# Fitting a Three-Helix Minibinder to a Maleylpyruvate Isomerase Domain

The surface that this binder covers is a shallow mix of greasy aromatic patches, exposed backbone and scattered charges. It belongs to the mycothiol-dependent maleylpyruvate isomerase metal-binding domain-containing protein from Actinomycetes, and the binder is an 82-residue minibinder.

Target sequence: MSNPDAVIAALRTGHDSLAATVSSFAEGDLARPSGASEWDISQVLSHLGSGAEIARATLRAALDGEPPRGQDFMQSVWDRWNAMTRGDRADGFLRSDEELIALYESLDQDTRAGLRVDLGFLPAPVDLATAGRLRLSELTLHAWDVRVAFDEHATLAPEAVRQLLHGEPDLTGWLGRPEQLGGEHAVVRVTTSEPESEFALRLSEQVSVDFDLPDKADGTLRLPAEAWLRLVAGRLAPRHTPEGIATTGAADLDLLRRVFPGY

Starting binder sequence: MKLKLRDDDDDDDDDDFGDDLIDSIYYKIEKLFDDEDPNDEIKERIHAEMFFYLMYGRNPKKRKEVKKLKKEFEKILEEREE

The predicted pose of the binder on its target:
């Protein structure tokens, strides 16, 4: 059962933590390369900030019973943020992400339970927890992109990991690249810690996960849940891989990194 | 039918940097246009994947490519409508 309250709390915790970090930055820090290839930290913050502005507009439209804003609106937002200085991107992120999360926090229980949000790209509106998890994923992964510039051992926020692991939507099939398998098929038993979970990763013409555990897997993979989320998101390069990950058989980390190149 | 936007002349730095989602989109578009009776679910999935990449993708070169692909796809759809 989706719990929008816990998702909203995780958004607040993640925001406050990243905001504290961003508020401490000097101008030169904003120009550092981030964990997102091709982006410096200011570009990561611009992406997060413009996305917060768009997400707030989408949520507002749902509250007003209106369709989401269209491509022209989104392009106008991106153009404005792309024209900002590095400092303005950081300041803008702090404001726009706070405004988004405050809007989520302002919703009463009936609204949290009943609101359906048309995201503009799915066939049906989603519940609030699902809309919130999409933003939480962005905030959490890009907070890591900022932190890893200063700490190669950075991990994902535990509160966010608890909401994102197995939370809807499941994008594994969108993110996985089965062509990297060269026509081979395999079933990998994945065991996570913090939180503990066990599931099957199916590598075939599609890449998918489910809880139908095989009697005999072709390989096994044991890792922290946050590392699993980073693997799927293309953020588990060897230099960022925690010690103690255990693999057997078909569960080759280099292969899995190619299967999940990121987005 | 191959899309005109696909570029075979890219730089020989043949890293496997995340172009596979774009390849999946191209494959679905080719299937849609080769199919004598295409269904709306494939069209919607294509739009959803392009939108997802524009909103959430972190590779600027691929975002530019997806923007260009989206425009061409929509143009082709308009041309095929009676």
């Amino acid at each position: 059962m989706s719990n929008p309250d816990a998702v909203i709390a995780a958004l607040r915790t993640g925001h406050d933590s990243l905001a504290a970090t961003v508020s401490s930055f000097a101008e030169g820090d904003l120009a550092r390369p981030s964990g997102a290839s091709e982006w410096d930290i200011s570009q990561v913050l611009s992406h997060l900030g413009s996305g917060a502005e768009i997400a707030r507009a989408t949520l507002r439209a749902a509250l007003d019973g209106e369709p989401p804003r269209g491509q022209d609106f989104m392009q106008s937002v991106w153009d404005r943020w792309n024209a900002m200085t590095r400092g303005d991107r950081a300041d803008g992120f702090l404001r726009s992400d706070e405004e988004l999360i405050a809007l989520y926090e302002s919703l009463d229980q009936d609204t949290r339970a009943g609101l359906r949000v048309d995201l503009g790209f799915l066939p049906a509106p989603v519940d609030l927890a699902t809309a919130g998890r999409l933003r939480l994923s962005e905030l959490t992964l890009h907070a890591w992109d900022v932190r890893v510039a200063f700490d190669e051992h950075a991990t994902l926020a535990p509160e966010a990991v608890r909401q994102l692991l197995h939370g809807e939507p499941d994008l594994t099939g969108w993110l996985g690249r089965p062509e990297q398998l060269g026509g081979e098929h395999a079933v990998v038993r994945v065991t996570t810690s913090e939180p503990e979970s066990e599931f099957a990763l199916r590598l075939s013409e599609q890449v998918s996960v489910d809880f139908d555990l095989p009697d005999k897997a072709d390989g096994t993979l044991r890792l922290p849940a946050e590392a699993w989320l980073r693997l799927v998101a293309g953020r588990l390069a060897p230099r960022h891989t925690p010690e103690g990950i255990a693999t057997t058989g078909a569960a080759d980390l280099d292969l899995l990194r190619r299967v999940f190149p990121g987005y | 039918m191959k899309l005109k936007l696909r570029d075979d002349d890219d730089d020989d730095d043949d890293d496997d940097f995340g172009d596979d989602l774009i390849d999946s989109i191209y494959y679905k578009i080719e299937k849609l246009f080769d199919d004598e009776d295409p269904n709306d679910e494939i069209k919607e999935r294509i739009h959803a994947e392009m939108f997802f990449y524009l909103m959430y993708g972190r590779n600027p070169k691929k975002r530019k490519e997806v923007k260009k692909l989206k425009k061409e796809f929509e143009k082709i759809l308009e041309e095929r409508e009676e």

Helix 2 of the binder supplies most of the starting contacts. Its Phe51, Phe52, Tyr53 and Tyr56 lie against target residues that include Met74, Phe121, Leu171, Trp174 and Tyr263. At one edge, the binder's Asp20, Leu21 and Ser24 meet target Arg177; at the other, Arg58, Pro60 and Arg63 reach target Trp39, Glu38 and His47. Every structure and every outcome below is computed, not measured, so each binding effect is a prediction. Each step starts from the best design so far, called the parent.

## 1. Positions 20, 56 and 70

The swaps are p.Asp20Ser, p.Tyr56Arg and p.Lys70Asn. In this model, the trio appears to leave the binder worse at binding the target, and the parent stays. In the parent, Tyr56 on helix 2 lies against target Phe121, Glu138 and Tyr263, the backbone of Asp20 hydrogen-bonds to target Arg177, and Lys70 only grazes target Gln71. The variant has no reliably placed complex, so its new contacts are unknown. A likely contributor is the loss of Tyr56's aromatic ring from a partly aromatic pocket.

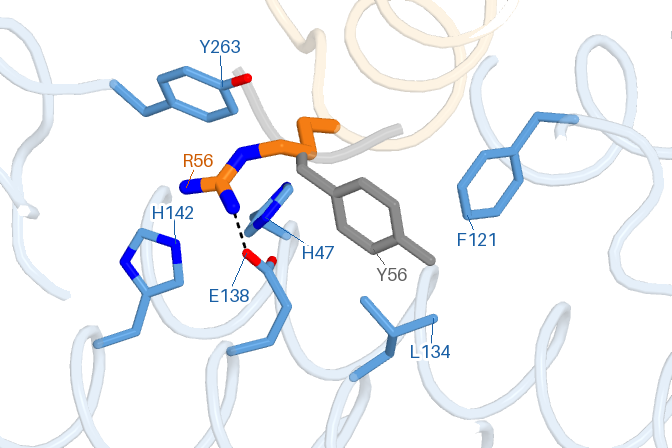
Close-up of p.Tyr56Arg near target Phe121, Glu138 and Tyr263, with the old side chain gray, the new one orange and the target's residues blue. Only one of the repeated predictions is pictured each time, with dashes for its possible hydrogen bonds; the discussion ignores those that don't recur across predictions.

## 2. Positions 51, 56 and 58

The swaps are p.Phe51Arg, p.Tyr56His and p.Arg58Tyr. When they were modeled together, the predicted complex with the target was destabilized; the parent is kept. Phe51 had been resting on target Met74 and Phe121. Arg58, in the loop after helix 2, had touched target Trp39 and Tyr263 and formed a salt bridge with target Asp145, though target Arg235 put a like charge nearby. The model cannot settle on a pose for the variant. Placing a charged arginine where Phe51 met greasy side chains probably hurts, but the three effects cannot be separated.

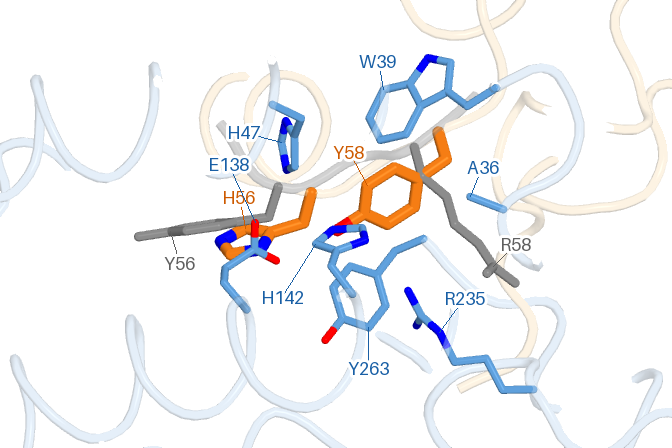
Close-up of p.Arg58Tyr and p.Tyr56His, laid onto the earlier design's pose, near target Trp39, Glu138 and Tyr263.

## 3. Positions 24 and 56

The swaps are p.Ser24Gln and p.Tyr56Asn. If both are made, the binder is predicted to bind the target worse, so the parent is unchanged. Ser24, on helix 1, sits against target Arg177, while Tyr56 fills its place beside Phe121, Glu138 and Tyr263 of the target. No trustworthy arrangement emerges for the variant. Asparagine is smaller than tyrosine and has no ring, which may leave that place underfilled; the longer Gln24 could also contribute.

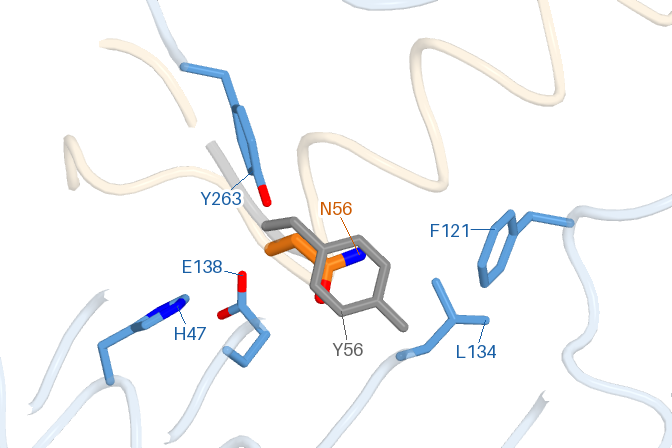
Close-up of p.Tyr56Asn near target Phe121, Glu138 and Tyr263.

## 4. Positions 52, 56 and 63

The swaps are p.Phe52Leu, p.Tyr56Phe and p.Arg63Lys. In this model, the set appears to leave the binder worse at binding the target, and none is carried forward. Phe52, on helix 2, had nestled among target Leu171, Trp174 and Tyr263; Arg63, on helix 3, had hydrogen-bonded to target His47. The variant's docking is uncertain. Leucine stays greasy but gives up the aromatic ring beside two aromatic target residues, a plausible though unproven cause.

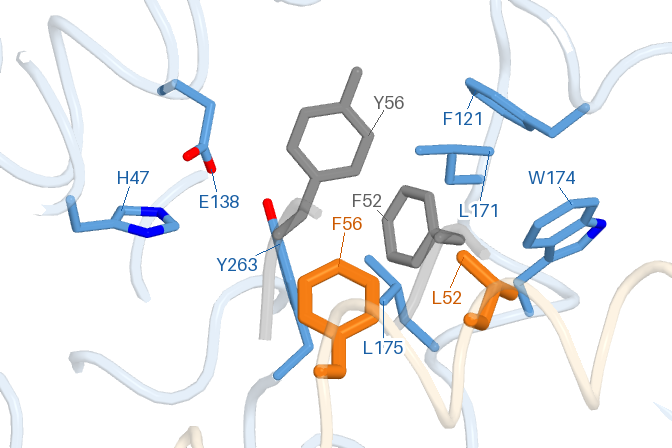
Close-up of p.Tyr56Phe and p.Phe52Leu, laid onto the earlier design's pose, near target Phe121, Trp174 and Tyr263.

## 5. Positions 20, 44 and 58

The swaps are p.Asp20Glu, p.Glu44Pro and p.Arg58Asn. When they were modeled, the predicted complex was destabilized, and the parent remains. Glu44 makes only slight contact with target Pro123, but it lies within helix 2, the segment that presents most of the interface. Proline tends to disrupt helices, so p.Glu44Pro could do harm beyond its own small contact. p.Arg58Asn also removes the charge that paired with target Asp145. With no dependable pose, neither explanation can be confirmed.

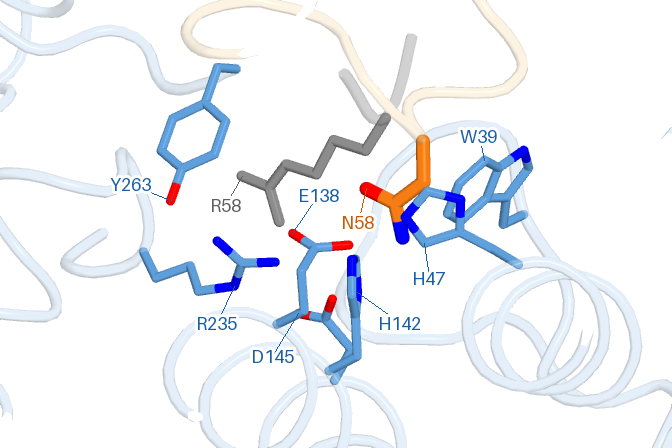
Close-up of p.Arg58Asn, laid onto the earlier design's pose, near target Trp39, Asp145, Arg235 and Tyr263.

## 6. Positions 51 and 63

The swaps are p.Phe51Tyr and p.Arg63Ser. If they are made, the binder is predicted to bind the target worse; the parent carries on. Tyrosine keeps the ring that Phe51 sets against target Met74 and Phe121, but adds a polar hydroxyl in greasy surroundings. Serine is too short to replace Arg63's reach toward target His47. Either change may matter, and the variant's unsettled pose does not say which.

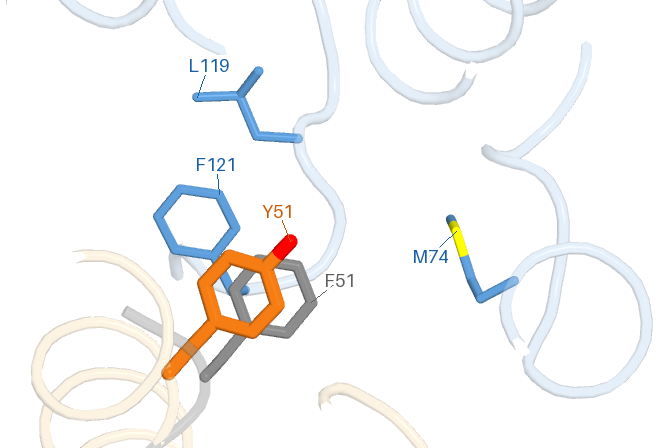
Close-up of p.Phe51Tyr near target Met74, Leu119 and Phe121.

## 7. Positions 45 and 52

The swaps are p.Arg45Gln and p.Phe52Glu. In this model, the pair appears to leave the binder worse at binding the target, and it is set aside. Arg45, on helix 2, had leaned on target Trp174, which Phe52 also touches along with Leu171 and Tyr263. The variant finds no well-defined seat. Glutamate brings a negative charge to Phe52's greasy pocket, the likelier source of trouble, though the pair was not split.

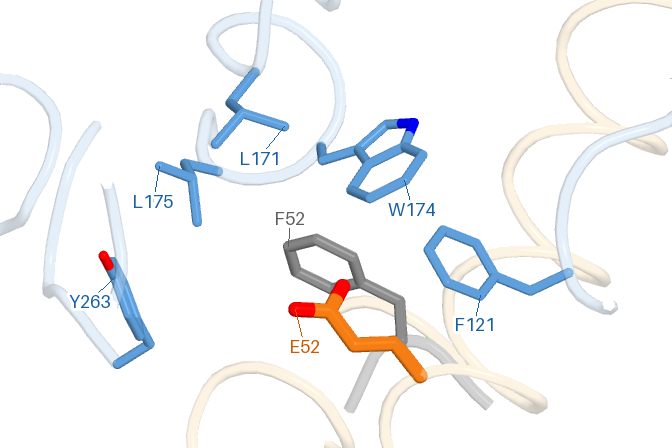
Close-up of p.Phe52Glu near target Leu171, Trp174 and Tyr263.

## 8. Positions 18 and 58

The swaps are p.Gly18Leu and p.Arg58Ser. When they were modeled, the predicted complex was destabilized, leaving the parent in place. Gly18 sits in the loop before helix 1 and has no lasting contact with the target. Arg58 has several, including its salt bridge with target Asp145. Serine cannot span the same distance, but leucine may equally disturb a loop that had glycine. The pose is too uncertain to choose between them.

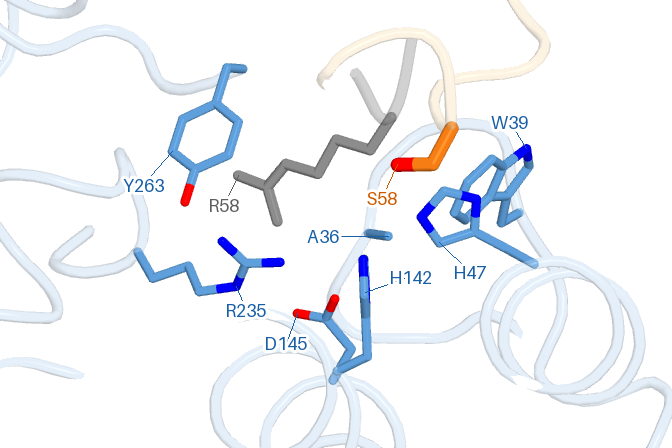
Close-up of p.Arg58Ser, laid onto the earlier design's pose, near target Trp39, Asp145, Arg235 and Tyr263.

## 9. Positions 24, 56 and 58

The swaps are p.Ser24Thr, p.Tyr56Phe and p.Arg58Thr. If they are made, the binder is predicted to bind the target about equally well, so the parent is retained. Here the complex is well defined, though shifted. Phe56 keeps all three of Tyr56's neighbors, Phe121, Glu138 and Tyr263, which suggests that the ring matters more than the hydroxyl. Thr58 gives up the salt bridge with target Asp145, but its side chain hydrogen-bonds to the backbone of target Tyr263. Thr24 gains a hydrogen bond to target Glu179, while Leu21 loses target Arg177.

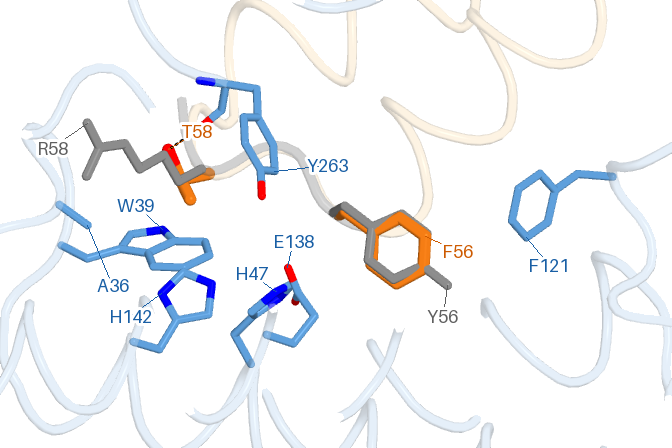
Close-up of p.Arg58Thr and p.Tyr56Phe near target Trp39, Phe121, Glu138 and Tyr263.

## 10. Positions 21 and 55

The swaps are p.Leu21Met and p.Met55Val. In this model, the pair appears to leave the binder no better or worse at binding the target, and the parent stays. Met21, on helix 1, moves from target Arg177 to Gly262. Val55, on helix 2, is shorter than methionine and loses its hold on target Met74. Elsewhere, Asp20 gains a salt bridge with target Arg177, and Phe17 meets target Tyr263. These gains may offset the losses.

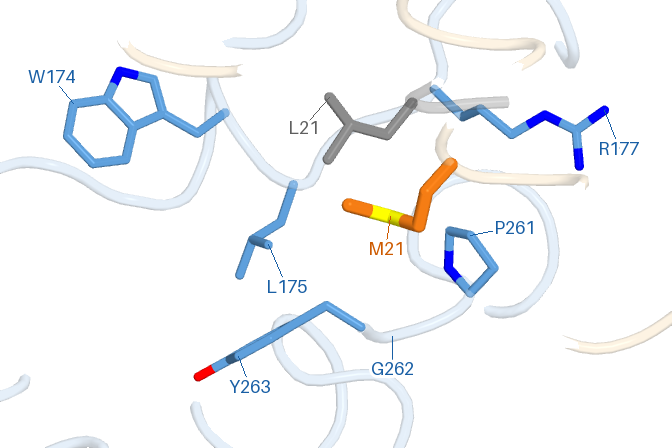
Close-up of p.Leu21Met near target Arg177, Pro261 and Gly262.

## 11. Positions 49, 58 and 62

The swaps are p.Glu49Met, p.Arg58Thr and p.Lys62Gln. When they were modeled, the predicted complex was stabilized, and all three pass into a new parent. Met49, on helix 2, still covers target Trp174, now with a greasy side chain. Thr58 keeps target Trp39 and Tyr263 and adds a side-chain hydrogen bond to the backbone of Tyr263. It forfeits the Asp145 salt bridge but also escapes the like charge of Arg235. Gln62, on helix 3, barely reaches target Arg177. The pose shifts, and Ser24 now hydrogen-bonds to target Glu179. The credit belongs to the set.

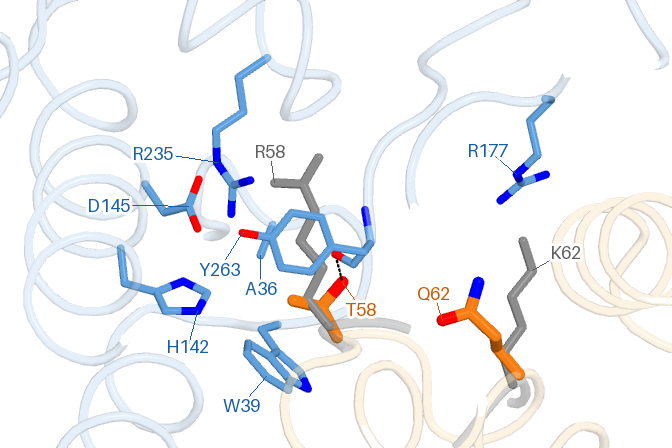
Close-up of p.Arg58Thr and p.Lys62Gln near target Trp39, Asp145, Arg177, Arg235 and Tyr263.

## 12. Positions 20 and 57

The swaps are p.Asp20Ser and p.Gly57Ser. If they are made, the binder is predicted to bind the target better, and both join the parent. Their own contacts hardly change: position 20 still skims target Arg177 and Glu179, and position 57 skims Trp39 and Tyr263. The gains appear nearby, where Tyr56 reaches target Leu134 and the side chain of Gln62 hydrogen-bonds to the backbone of Gly262. Serine is usually less flexible than glycine, which might steady the loop, but the contacts do not settle the cause.

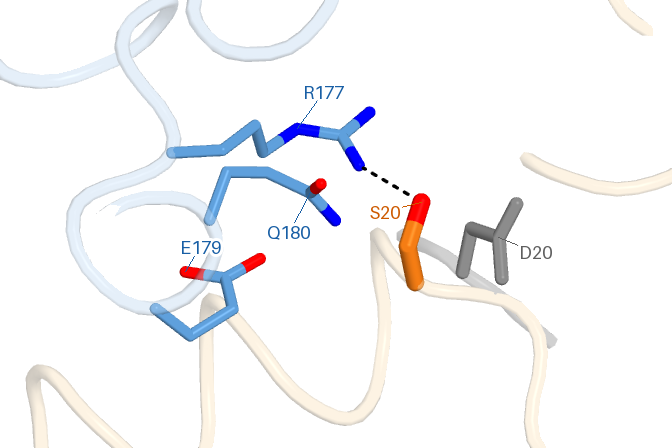
Close-up of p.Asp20Ser near target Arg177, Glu179 and Gln180.

## 13. Positions 21, 53 and 58

The swaps are p.Leu21Asp, p.Tyr53Leu and p.Thr58Val. In this model, the trio appears to leave the binder far worse at binding the target, and the parent is kept. Tyr53's side chain had hydrogen-bonded to the backbone of target Trp174, and Thr58's to that of Tyr263. Leucine and valine cannot make such side-chain bonds, which probably contributes to the large loss. The aspartate at position 21 may add to it, and the variant's pose is unresolved.

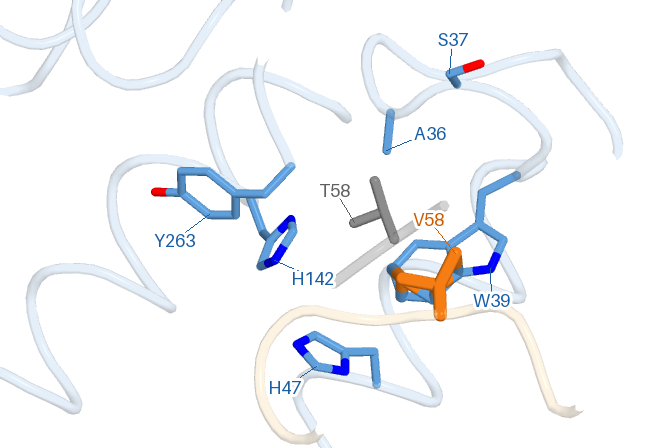
Close-up of p.Thr58Val near target Ala36, Trp39 and Tyr263.

## 14. Positions 21 and 52

The swaps are p.Leu21Lys and p.Phe52Met. When they were modeled, the predicted complex was strongly destabilized, and the parent holds. Lysine puts a positive charge where Leu21 had rested on target Arg177, so repulsion is a reasonable suspect. Methionine also costs Phe52 its ring beside target Trp174 and Tyr263. The two changes came together, and no firm pose separates them.

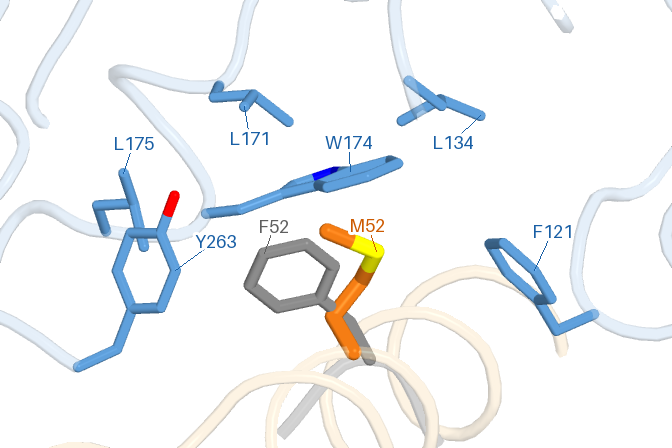
Close-up of p.Phe52Met near target Leu171, Trp174 and Tyr263.

## 15. Positions 45 and 60

The swaps are p.Arg45Asp and p.Pro60Ser. If they are made, the binder is predicted to bind the target far better, and both enter the parent. Asp45 hydrogen-bonds to target Trp174, which Arg45 had only brushed. At the start of helix 3, Ser60 hydrogen-bonds to target Glu38 through both its backbone and its side chain, where Pro60 had only packed. Serine's hydroxyl, absent from proline, plausibly helps. Ser20 also gains a hydrogen bond to target Gln180, while Lys28 loses its bonds to the backbone of Gly173 and Trp174. The pair shares the credit.

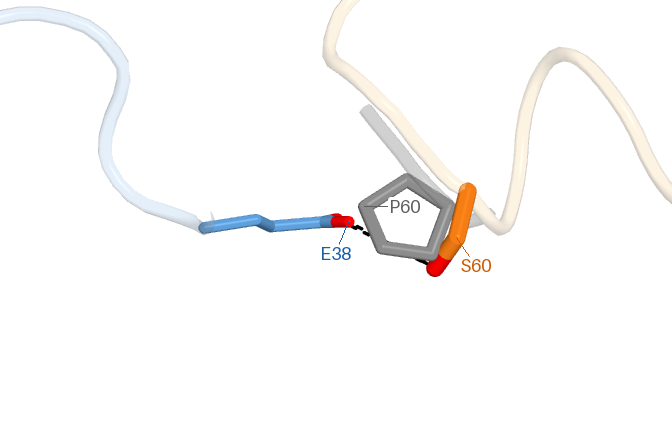
Close-up of p.Pro60Ser near target Glu38.

## 16. Positions 17 and 48

The swaps are p.Phe17Asn and p.Ala48Ser. In this model, the pair appears to leave the binder no better or worse at binding the target, so the parent stands. Residue 17 has no steady target contact before or after. Ser48, on helix 2, still covers target Trp174 and trades its packing on Phe121 for a side-chain hydrogen bond to that residue's backbone. The exchange looks roughly even.

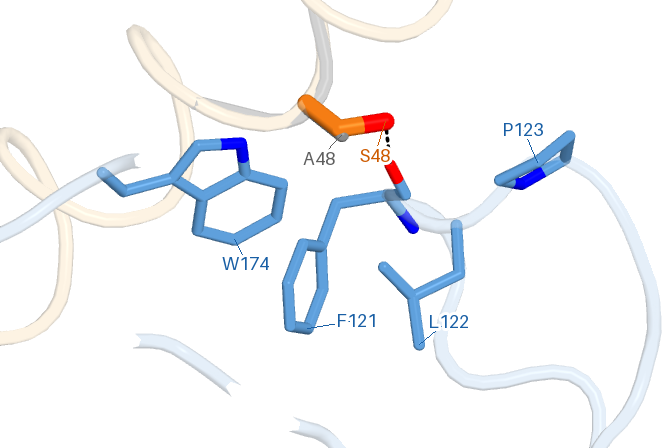
Close-up of p.Ala48Ser near target Phe121 and Trp174.

## The final design

The best design is the parent from step 15, predicted to bind far better than the starting binder.

Final binder sequence: MKLKLRDDDDDDDDDDFGDSLIDSIYYKIEKLFDDEDPNDEIKEDIHAMMFFYLMYSTNSKQRKEVKKLKKEFEKILEEREE

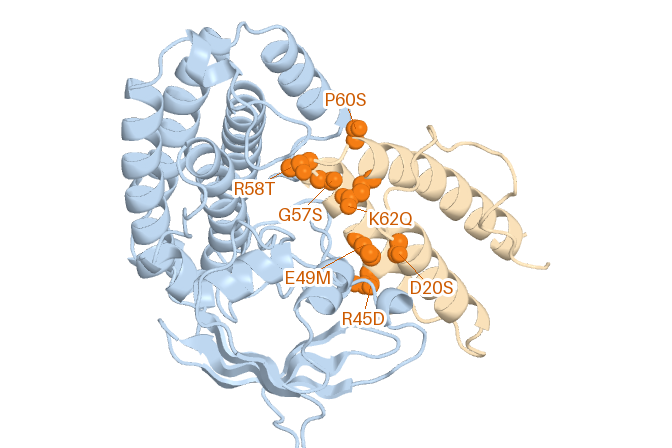
The whole final complex, with the target pale blue, the binder pale orange and the side chains that differ from the start shown as orange spheres.

## What this target wants from a binder

The predictions favor a greasy, aromatic face on helix 2. Phe52 belongs among target Leu171, Trp174 and Tyr263: leucine, methionine and glutamate all accompany losses there, though never alone. Phe51 suits target Met74 and Phe121, and both arginine and tyrosine fare worse in combination. Position 56 favors a large aromatic ring; phenylalanine holds its contacts in one set but sits in a losing set in another.

Around that face, short polar side chains do well. Threonine at 58 appears in a neutral set and an improved one, whereas tyrosine, asparagine, serine and valine there all accompany losses. Serine at 60 and aspartate at 45 arrive together with the largest gain, bonding to target Glu38 and Trp174. Serine at 20 is less certain, since it appears in both a losing and a winning pair of changes. Near target Arg177, position 21 seems to prefer an uncharged, greasy side chain: methionine is tolerated, while sets containing aspartate or lysine fall far.

The predictions advise against charge in the aromatic pockets, and they give reason for caution about proline within helix 2. Because most swaps were tried in company, these remain preferences to test one at a time.